Researcher: The target is a short-chain type dehydrogenase from leotiomyceta.

Target sequence: MAQSLEGKIAIVTGSSGGIGRAISLKLSSAGCVVICADIHETAKEDTLSTHEAVVSQGGTAEFVKVDVTDAAQVENVVRHAVEKFGRLDIMINNAGVALESSNPKPIWDFSQEVWDKDIAVNSTGVFLGCKYASAQMIKQQPLPCGDRGWILNIASIFGLQGSMYVAGYVASKHAVMGVTRAAAMDCASQRIHVNALCPGYTDTAFISSLTPEQRAVVQQKHPFRGLGKPEDVANAALFLVSEESTWISGVGLPVDGGYTAL

Starting minibinder: SRMTSEELLEEFLELAREVFEIFREDNGDGEIDFDDFEFLIFLRQLAVEFAEDEDGDDDMELLIEFLRNFIEENR

In silico complex, binder last:
């Protein structure tokens, strides 16, 4: 049976590229109205923005500029969904950063400024999204299935495991797992689902320049099909925010080709 | 003379920093595309693992070659 989100209203943060873009397109193809929330409308100069791509395929979408570290902006995008479309059914908290790549350091030399930024975007941003989305969903009439909404937080395999030299990112993604569990418990009596996805490494344009020999080295840690695609994560997202996720709440689902099963 | 595993790791980390700067310049606002950043973290994790593996130097050299070629093509 094909999944259908016809008429449901979704906000996707971090929607301009990567996983957020793939989720936005997938939800739209299932019938969602998608509010594309990001600090940048277009991730790269020569690409249609996510909302333009949705509209070009016959869907309904808008762009709203949102800094997820700003509580007023997160509240405002939820209010916008209600004012424009009448309700909010699905909240995808996907915005994230990982600033360590330019200056990776062991824990004793790790920058507090990098730490603070990782926490602010990845952890506080998810908290604010959960806070304002759930507050709105509680006020709405339940859907015919009895549920009031779905909140999905995009963590990482680094919300489940550690890695050297990236303490801020790892900590921030583990905090997403904690928020997911706590919010799921608080929201259970209100019939609001709260779950997380833990994506592994997905294919990017950067990867396309690998030779076959180099690709084999990179892929040896991903036993199921090598590196993933943003669409692999979007497929899992569609399921978890659908009415068919029925008795699933409070989990972190790895979408990683078996990487964390090792 | 051959490079030690530690020297290979140090070279990898310097090249990864240079790739990061290329990504920052491409975005125009000094921030890197999140997917490209996550992949750089992954390559770094692999490099650390190969530096600790007795037979990992060949794989490390392949990763170093990839980064060098990427830098050359984008500078």
């Amino acid at each position: 049976m094909a999944q259908s989100l016809e008429g449901k209203i979704a906000i996707v943060t971090g929607s301009s590229g990567g996983i957020g873009r793939a989720i936005s397109l997938k939800l739209s193809s299932a019938g969602c109205v998608v509010i594309c929330a990001d600090i940048h409308e277009t991730a790269k100069e020569d690409t249609l923005s996510t909302h333009e791509a949705v509209v070009s395929q016959g869907g309904t979408a808008e762009f709203v500029k949102v800094d997820v570290t700003d509580a007023a902006q997160v509240e405002n995008v939820v209010r916008h969904a209600v004012e424009k479309f009448g309700r909010l059914d699905i909240m995808i908290n996907n915005a994230g950063v990982a600033l360590e790549s330019s200056n990776p350091k062991p824990i004793w030399d790790f920058s507090q400024e990098v730490w603070d930024k990782d926490i602010a975007v990845n952890s506080t941003g998810v908290f604010l999204g959960c806070k304002y989305a759930s507050a709105q969903m509680i006020k709405q009439q339940p859907l015919p299935c009895g549920d009031r909404g779905w909140i999905l937080n995009i963590a990482s395999i680094f919300g489940l495991q550690g890695s050297m030299y990236v303490a801020g990112y790892v900590a921030s993604k583990h905090a997403v797992m904690g928020v997911t569990r706590a919010a799921a418990m608080d929201c259970a009596s209100q019939r609001i689902h709260v779950n997380a996805l833990c994506p592994g490494y997905t294919d990017t344009a950067f990867i396309s320049s690998l030779t076959p020999e180099q690709r084999a080295v990179v892929q040896q840690k991903h036993p199921f099909r090598g590196l993933g695609k943003p669409e692999d994560v979007a497929n899992a997202a569609l399921f978890l925010v659908s009415e068919e996720s029925t008795w699933i709440s409070g989990v972190g689902l790895p979408v990683d080709g078996g990487y964390t099963a090792l | 003379s051959r490079m030690t595993s530690e020297e290979l790791l140090e070279e990898f980390l310097e090249l990864a920093r240079e790739v990061f700067e290329i990504f920052r310049e491409d975005n125009g606002d000094g921030e890197i595309d999140f997917d490209d950043f996550e992949f750089l973290i992954f390559l770094r994790q692999l490099a650390v693992e190969f530096a600790e593996d007795e037979d990992g130097d060949d794989d490390m050299e392949l990763l170093i070659e990839f980064l060098r070629n990427f830098i050359e093509e984008n500078r």

Modeller: All structures and binding effects discussed here are predictions, not measurements.

Researcher: The first mutant is E31S/I41T, in a binder loop and helix 2. What happens?

Modeller: The starting design has no reliable docked position, so the old contacts are unknown. Predicted binding is improved, and this becomes the parent sequence. S31 rests against target V97, and T41 against target F158 and V166. Smaller side chains may let the binder settle in, though neither change is tested alone.

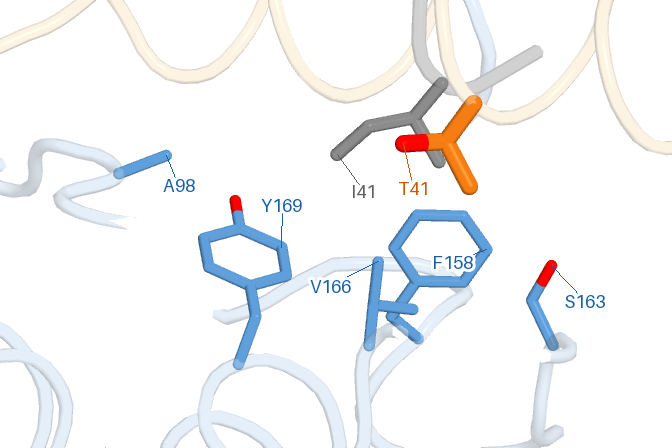
I41T near target F158 and V166, with the old side chain gray, the new one orange and target residues blue. Throughout, dashed lines are the polar contacts of just the one model drawn; the text goes by what most predictions agree on, which may be fewer bonds.

Researcher: What about F20G/D26Q/F39N/F70W?

Modeller: In helix 1, F20 lies against target S101 and S102, while D26 has no lasting partner. F39 in helix 2 meets target F206, I207, V218 and L227; F70 in helix 3 also meets F206. The mutant comes out ahead in the prediction and is kept. N39 hydrogen-bonds to target T204 and the T202 backbone while still touching F206 and I207, and W70 adds a bond to the F206 backbone. G20 and Q26 make little or no contact, but binder D35 now bonds to the target I19 backbone. These polar links plausibly fix the binder's orientation.

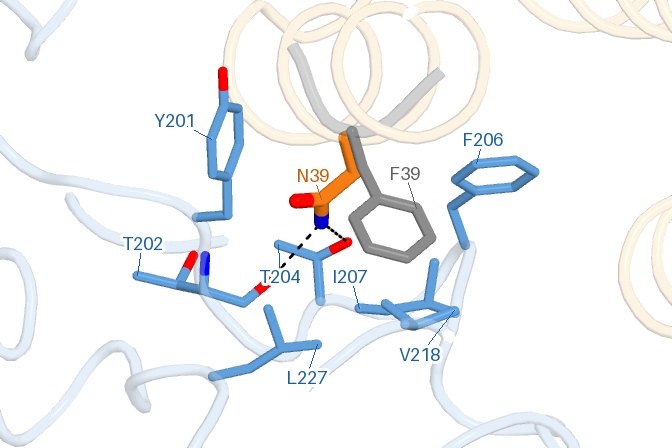
F39N among target T202, T204, F206 and I207.

Researcher: And L63R/F66I, both in helix 3?

Modeller: L63 covers target V217, and F66 covers target F206, I207 and L210. Predicted affinity falls sharply, so the parent sequence stays. The binder can no longer be placed reliably. A charge and a smaller side chain probably suit this hydrophobic patch poorly.

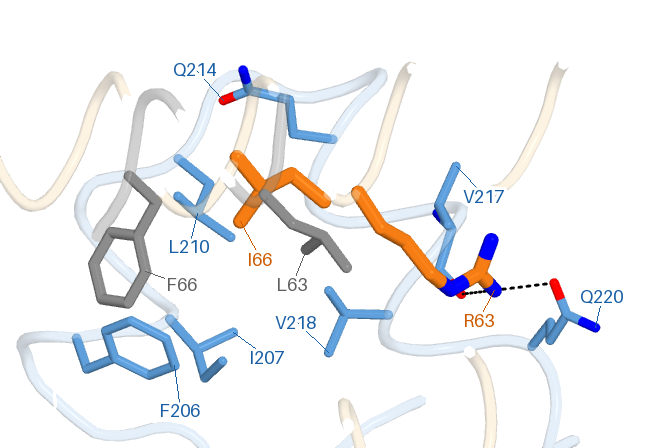
F66I and L63R beside target F206, I207, L210 and V217.

Researcher: How does R17H/L63A fare?

Modeller: R17 in helix 1 hydrogen-bonds to target N103, and L63 sits on target V217. This scores far below the parent sequence and is dropped, with no dependable bound arrangement. Both replacements of L63 accompany a collapse, which suggests its packing matters, although each comes with another change.

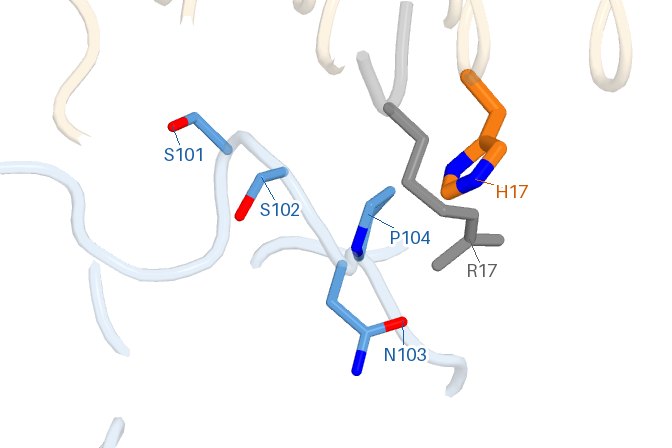
R17H near target S102, N103 and P104.

Researcher: What about D35Y/D36Q, neighbours in helix 2?

Modeller: D35 bonds to the target I19 backbone; D36 bonds to target T204 and touches F206. Predicted binding is reduced, and both aspartates stay. Y35 touches I19 without the hydrogen bond, while Q36 bonds to the F206 backbone and binder W70 loses its bond there. Disturbing this polar network is the likely cost.

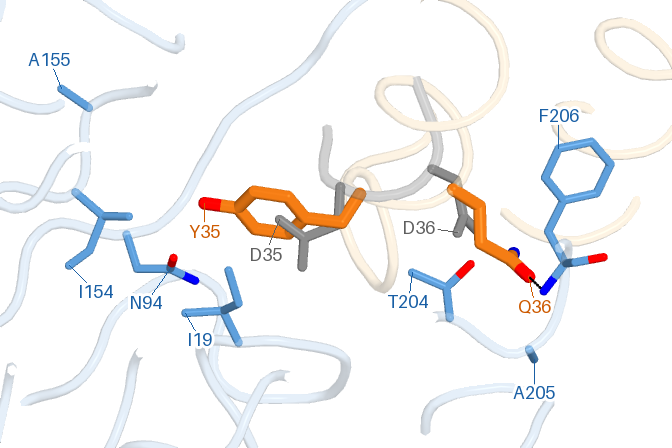
D35Y and D36Q beside target I19, T204 and F206.

Researcher: Further along that helix, what does L40S/L43I do?

Modeller: Both leucines press against target F206. The mutant is far inferior by the score and is discarded. No trustworthy complex emerges, so the new contacts are unknown. Small, polar serine and beta-branched isoleucine may enclose the F206 ring less well, and both are poorer helix formers than leucine.

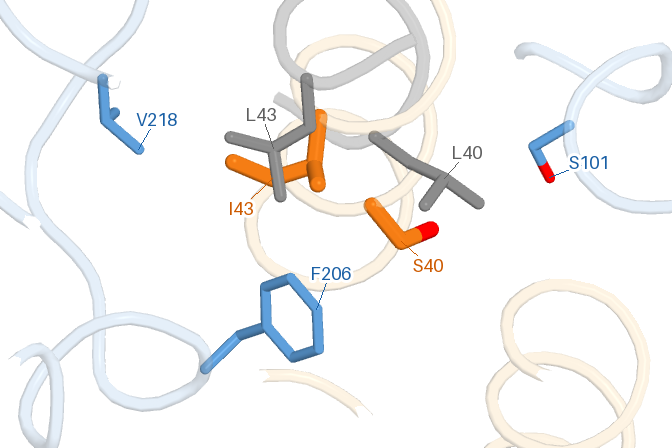
L43I and L40S near target S101, F206 and V218.

Researcher: Next is I32M/F42L. Where do those sit?

Modeller: Loop residue I32 grazes target G96 and A98, and F42 in helix 2 contacts target Y201, V218 and H222. Predicted affinity rises, giving a new parent sequence. M32 reaches target S101, while L42 retains only Y201. Flexible methionine may fit the loop better, or leucine may relieve crowding.

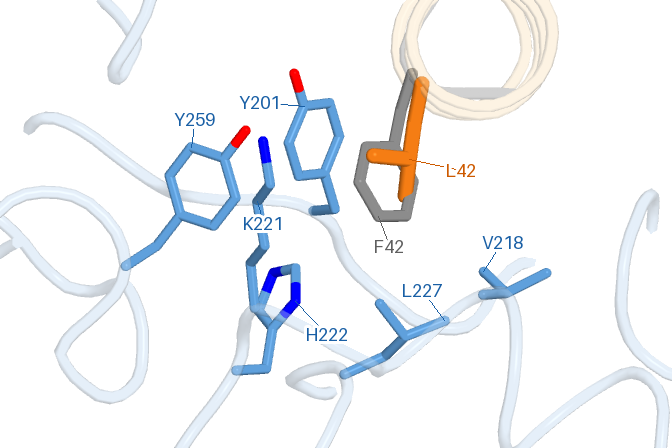
F42L near target Y201, V218 and H222.

Researcher: What does F23L/D35E do?

Modeller: F23 in helix 1 leans on target F206, and D35 holds the target I19 backbone. The mutant scores above the parent sequence and replaces it. Both new residues preserve those contacts, and binder M32 gains a backbone-to-backbone hydrogen bond with target A98. Perhaps the longer acid keeps its anchor while letting the loop shift, but L23 could also contribute.

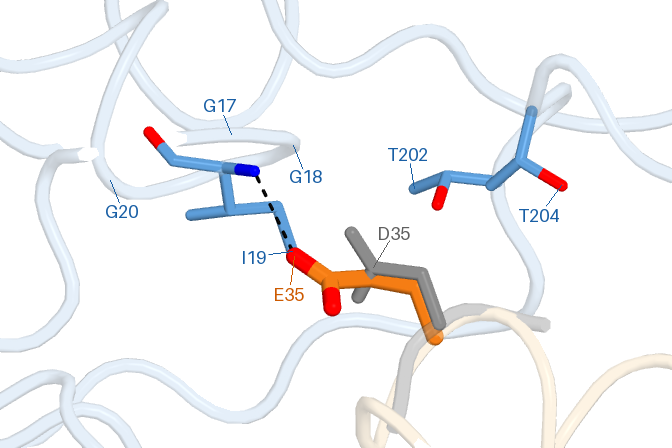
D35E beside target G18, I19 and T204.

Researcher: And Q26W/N27Y/E35L?

Modeller: In helix 1, Q26 brushes target K44 and the N27 backbone bonds to target H40; E35 bonds to target I19. This comes out behind in the prediction and is set aside. W26 lies against K44 and Y27 skims target E45. L35 touches target I19 and T204, but its side chain cannot accept a hydrogen bond, and the binder loop loses its link to target A98. As with tyrosine, losing the acid at 35 probably hurts.

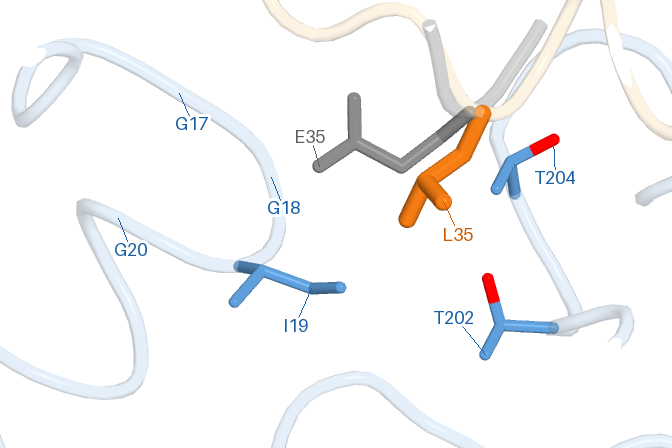
E35L near target I19, T202 and T204.

Researcher: L42F/N69D brings phenylalanine back. What follows?

Modeller: L42 touches target Y201, and N69 in helix 3 has no regular partner. Predicted affinity falls, so the parent sequence stands. F42 reaches target Y201, V218, K221, H222 and Y259, yet binder L46 and F50 lose target Q220. The large ring may displace the end of helix 2, though the added charge at 69 could matter too. Wider contact need not mean a better fit.

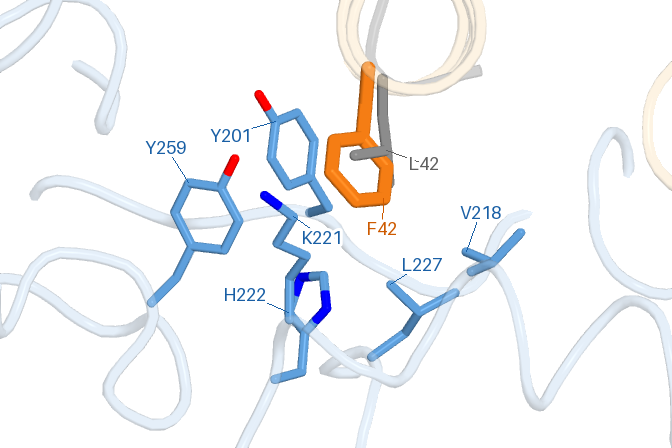
L42F among target Y201, V218, K221, H222 and Y259.

Researcher: How about E38L/L62R?

Modeller: E38 in helix 2 hydrogen-bonds to target S156 and Y169, lying against F158 and Y201. L62 in helix 3 contacts target E213 and Q214. Predicted binding is greatly reduced, and neither change is kept. L38 still touches the tyrosines but loses the hydrogen bonds; R62 forms a salt bridge with E213 but loses Q214. Leaving the target's hydroxyl groups without their partner is a plausible cause.

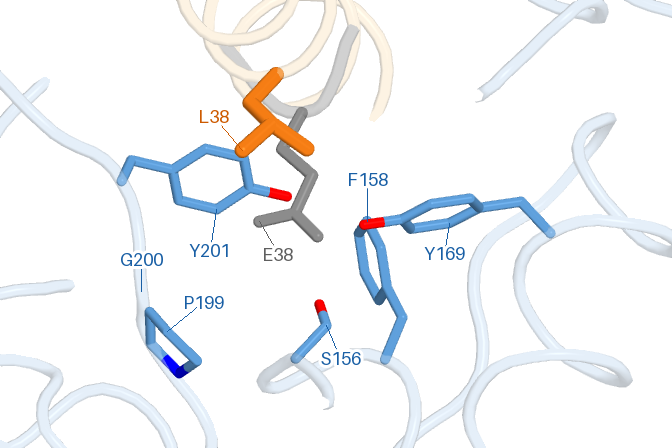
E38L beside target S156, F158, Y169 and Y201.

Researcher: What happens with G30E/V48I/E49Q?

Modeller: Loop residue G30 just reaches target L99. In helix 2, V48 has no persistent contact, and E49 forms a salt bridge with target K221. Predicted binding is improved, and all three changes carry forward. E30 rests on L99 and pairs with target K117, while I48 meets target M164 and Y165. These gains apparently outweigh losing the K221 bridge and the loop's bond to target A98.

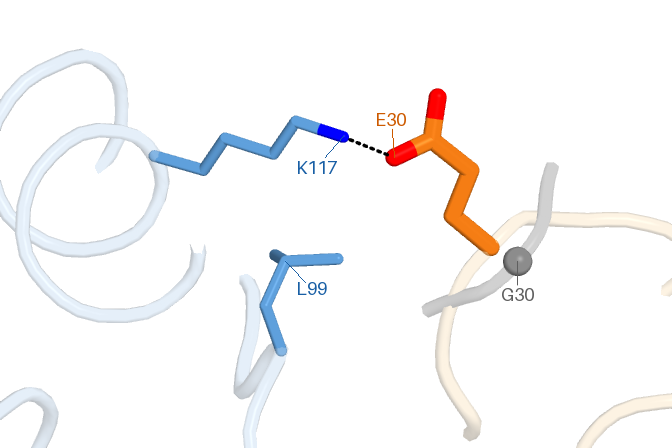
G30E beside target L99 and K117.

Researcher: How does Q26T/R44V compare?

Modeller: Q26 lightly contacts target K44, and R44 in helix 2 lies along target P104. Predicted affinity falls steeply, leaving the parent sequence in place. T26 has no stable partner and V44 still meets P104, so these local contacts hardly explain the drop. Elsewhere, binder S31, M32 and F37 lose target L99, S101 and A98 respectively, which may reflect a wider shift.

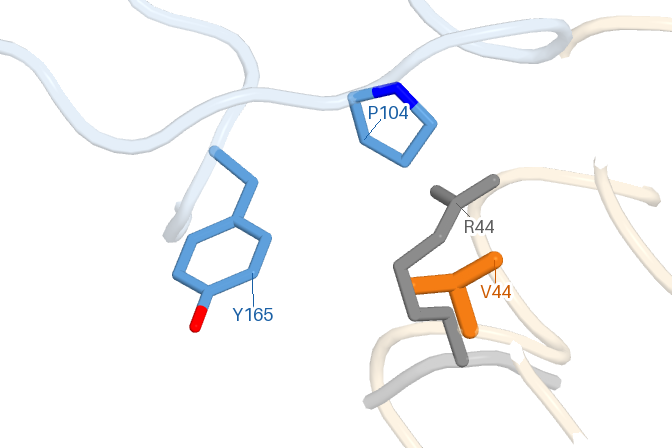
R44V near target P104 and Y165.

Researcher: And R17G/D29G/E54P?

Modeller: R17 now only grazes target S102. In the binder's loops, D29 hydrogen-bonds to target H40 and E54 has no consistent contact. Predicted binding is essentially unchanged, and the parent sequence is retained. None of the new residues holds the target, and binder E30 slips off target L99. These positions seem to contribute little at this stage.

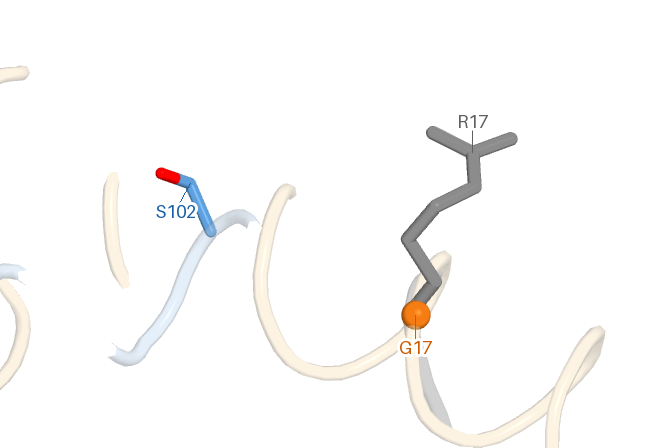
R17G near target S102.

Researcher: What comes of N27W/F37M/Q45R?

Modeller: N27 touches target K44. In helix 2, F37 nestles among target A98, E100, S101, V166 and Y169, and Q45 bonds to target S163. The mutant scores below the parent sequence and is not adopted. W27 keeps K44 and adds a backbone bond to target H40, while R45 bonds to target Y201 instead of S163. M37 retains only S101, and the binder loop loses contacts with target L99 and S101. The aromatic ring probably fills that pocket better, though the other changes may share the cost.

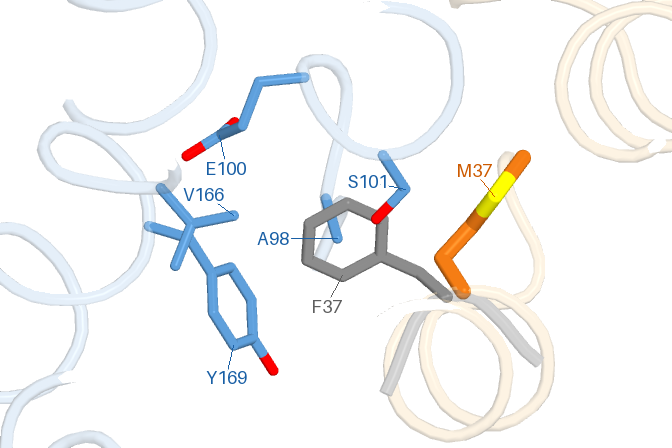
F37M among target A98, E100, S101, V166 and Y169.

Researcher: What about L42H/I48F?

Modeller: L42 rests on target Y201, and I48 on target M164 and Y165. The mutant comes out about level in the prediction, so the parent sequence stays. H42 keeps Y201 and adds target V218, and F48 has the same partners as isoleucine. Histidine, smaller than phenylalanine, may avoid crowding at 42, although opposing effects of the two changes could also cancel.

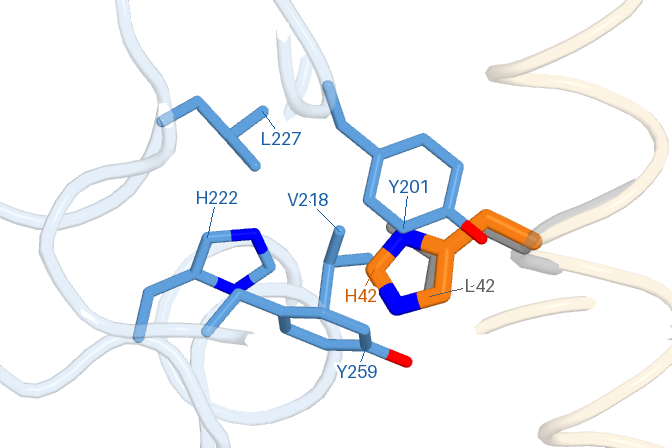
L42H near target Y201, V218 and H222.

Researcher: Which design is best overall?

Modeller: It is the parent sequence established by G30E/V48I/E49Q, which also carries E31S/I41T, F20G/D26Q/F39N/F70W, I32M/F42L and F23L/D35E. It scores far above the start and has a confidently predicted interface.

Final sequence: SRMTSEELLEEFLELAREVGEILREQNGDESMDFEDFENLTLLRQLAIQFAEDEDGDDDMELLIEFLRNWIEENR

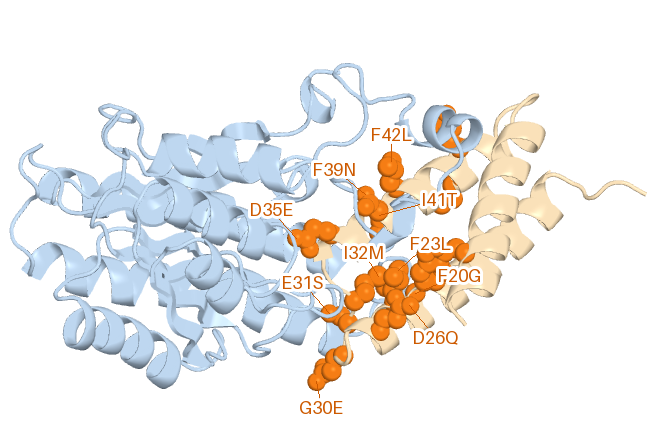
The final complex, with the target pale blue, the binder pale orange and side chains that differ from the start as orange spheres.

Researcher: What does this target want from a binder?

Modeller: The changes come in groups, so individual roles are inferences. The predictions favor polar anchors on binder helix 2: an acid at 35 for the target I19 backbone, D36 and N39 for target T204, and E38 for target S156 and Y169. They also favor hydrophobic cover around target F206 from binder L23, L40, L43, F66 and W70, with L63 on target V217.

Elsewhere on the binder, the preferred pattern is an aromatic ring at 37, small threonine at 41, a medium-sized residue at 42, arginine at 44, a sizeable hydrophobic residue at 48, and glutamate at 30 facing target K117. The predictions argue against making the polar anchors hydrophobic, putting small or charged residues against the F206 and V217 patch, or placing phenylalanine at 42.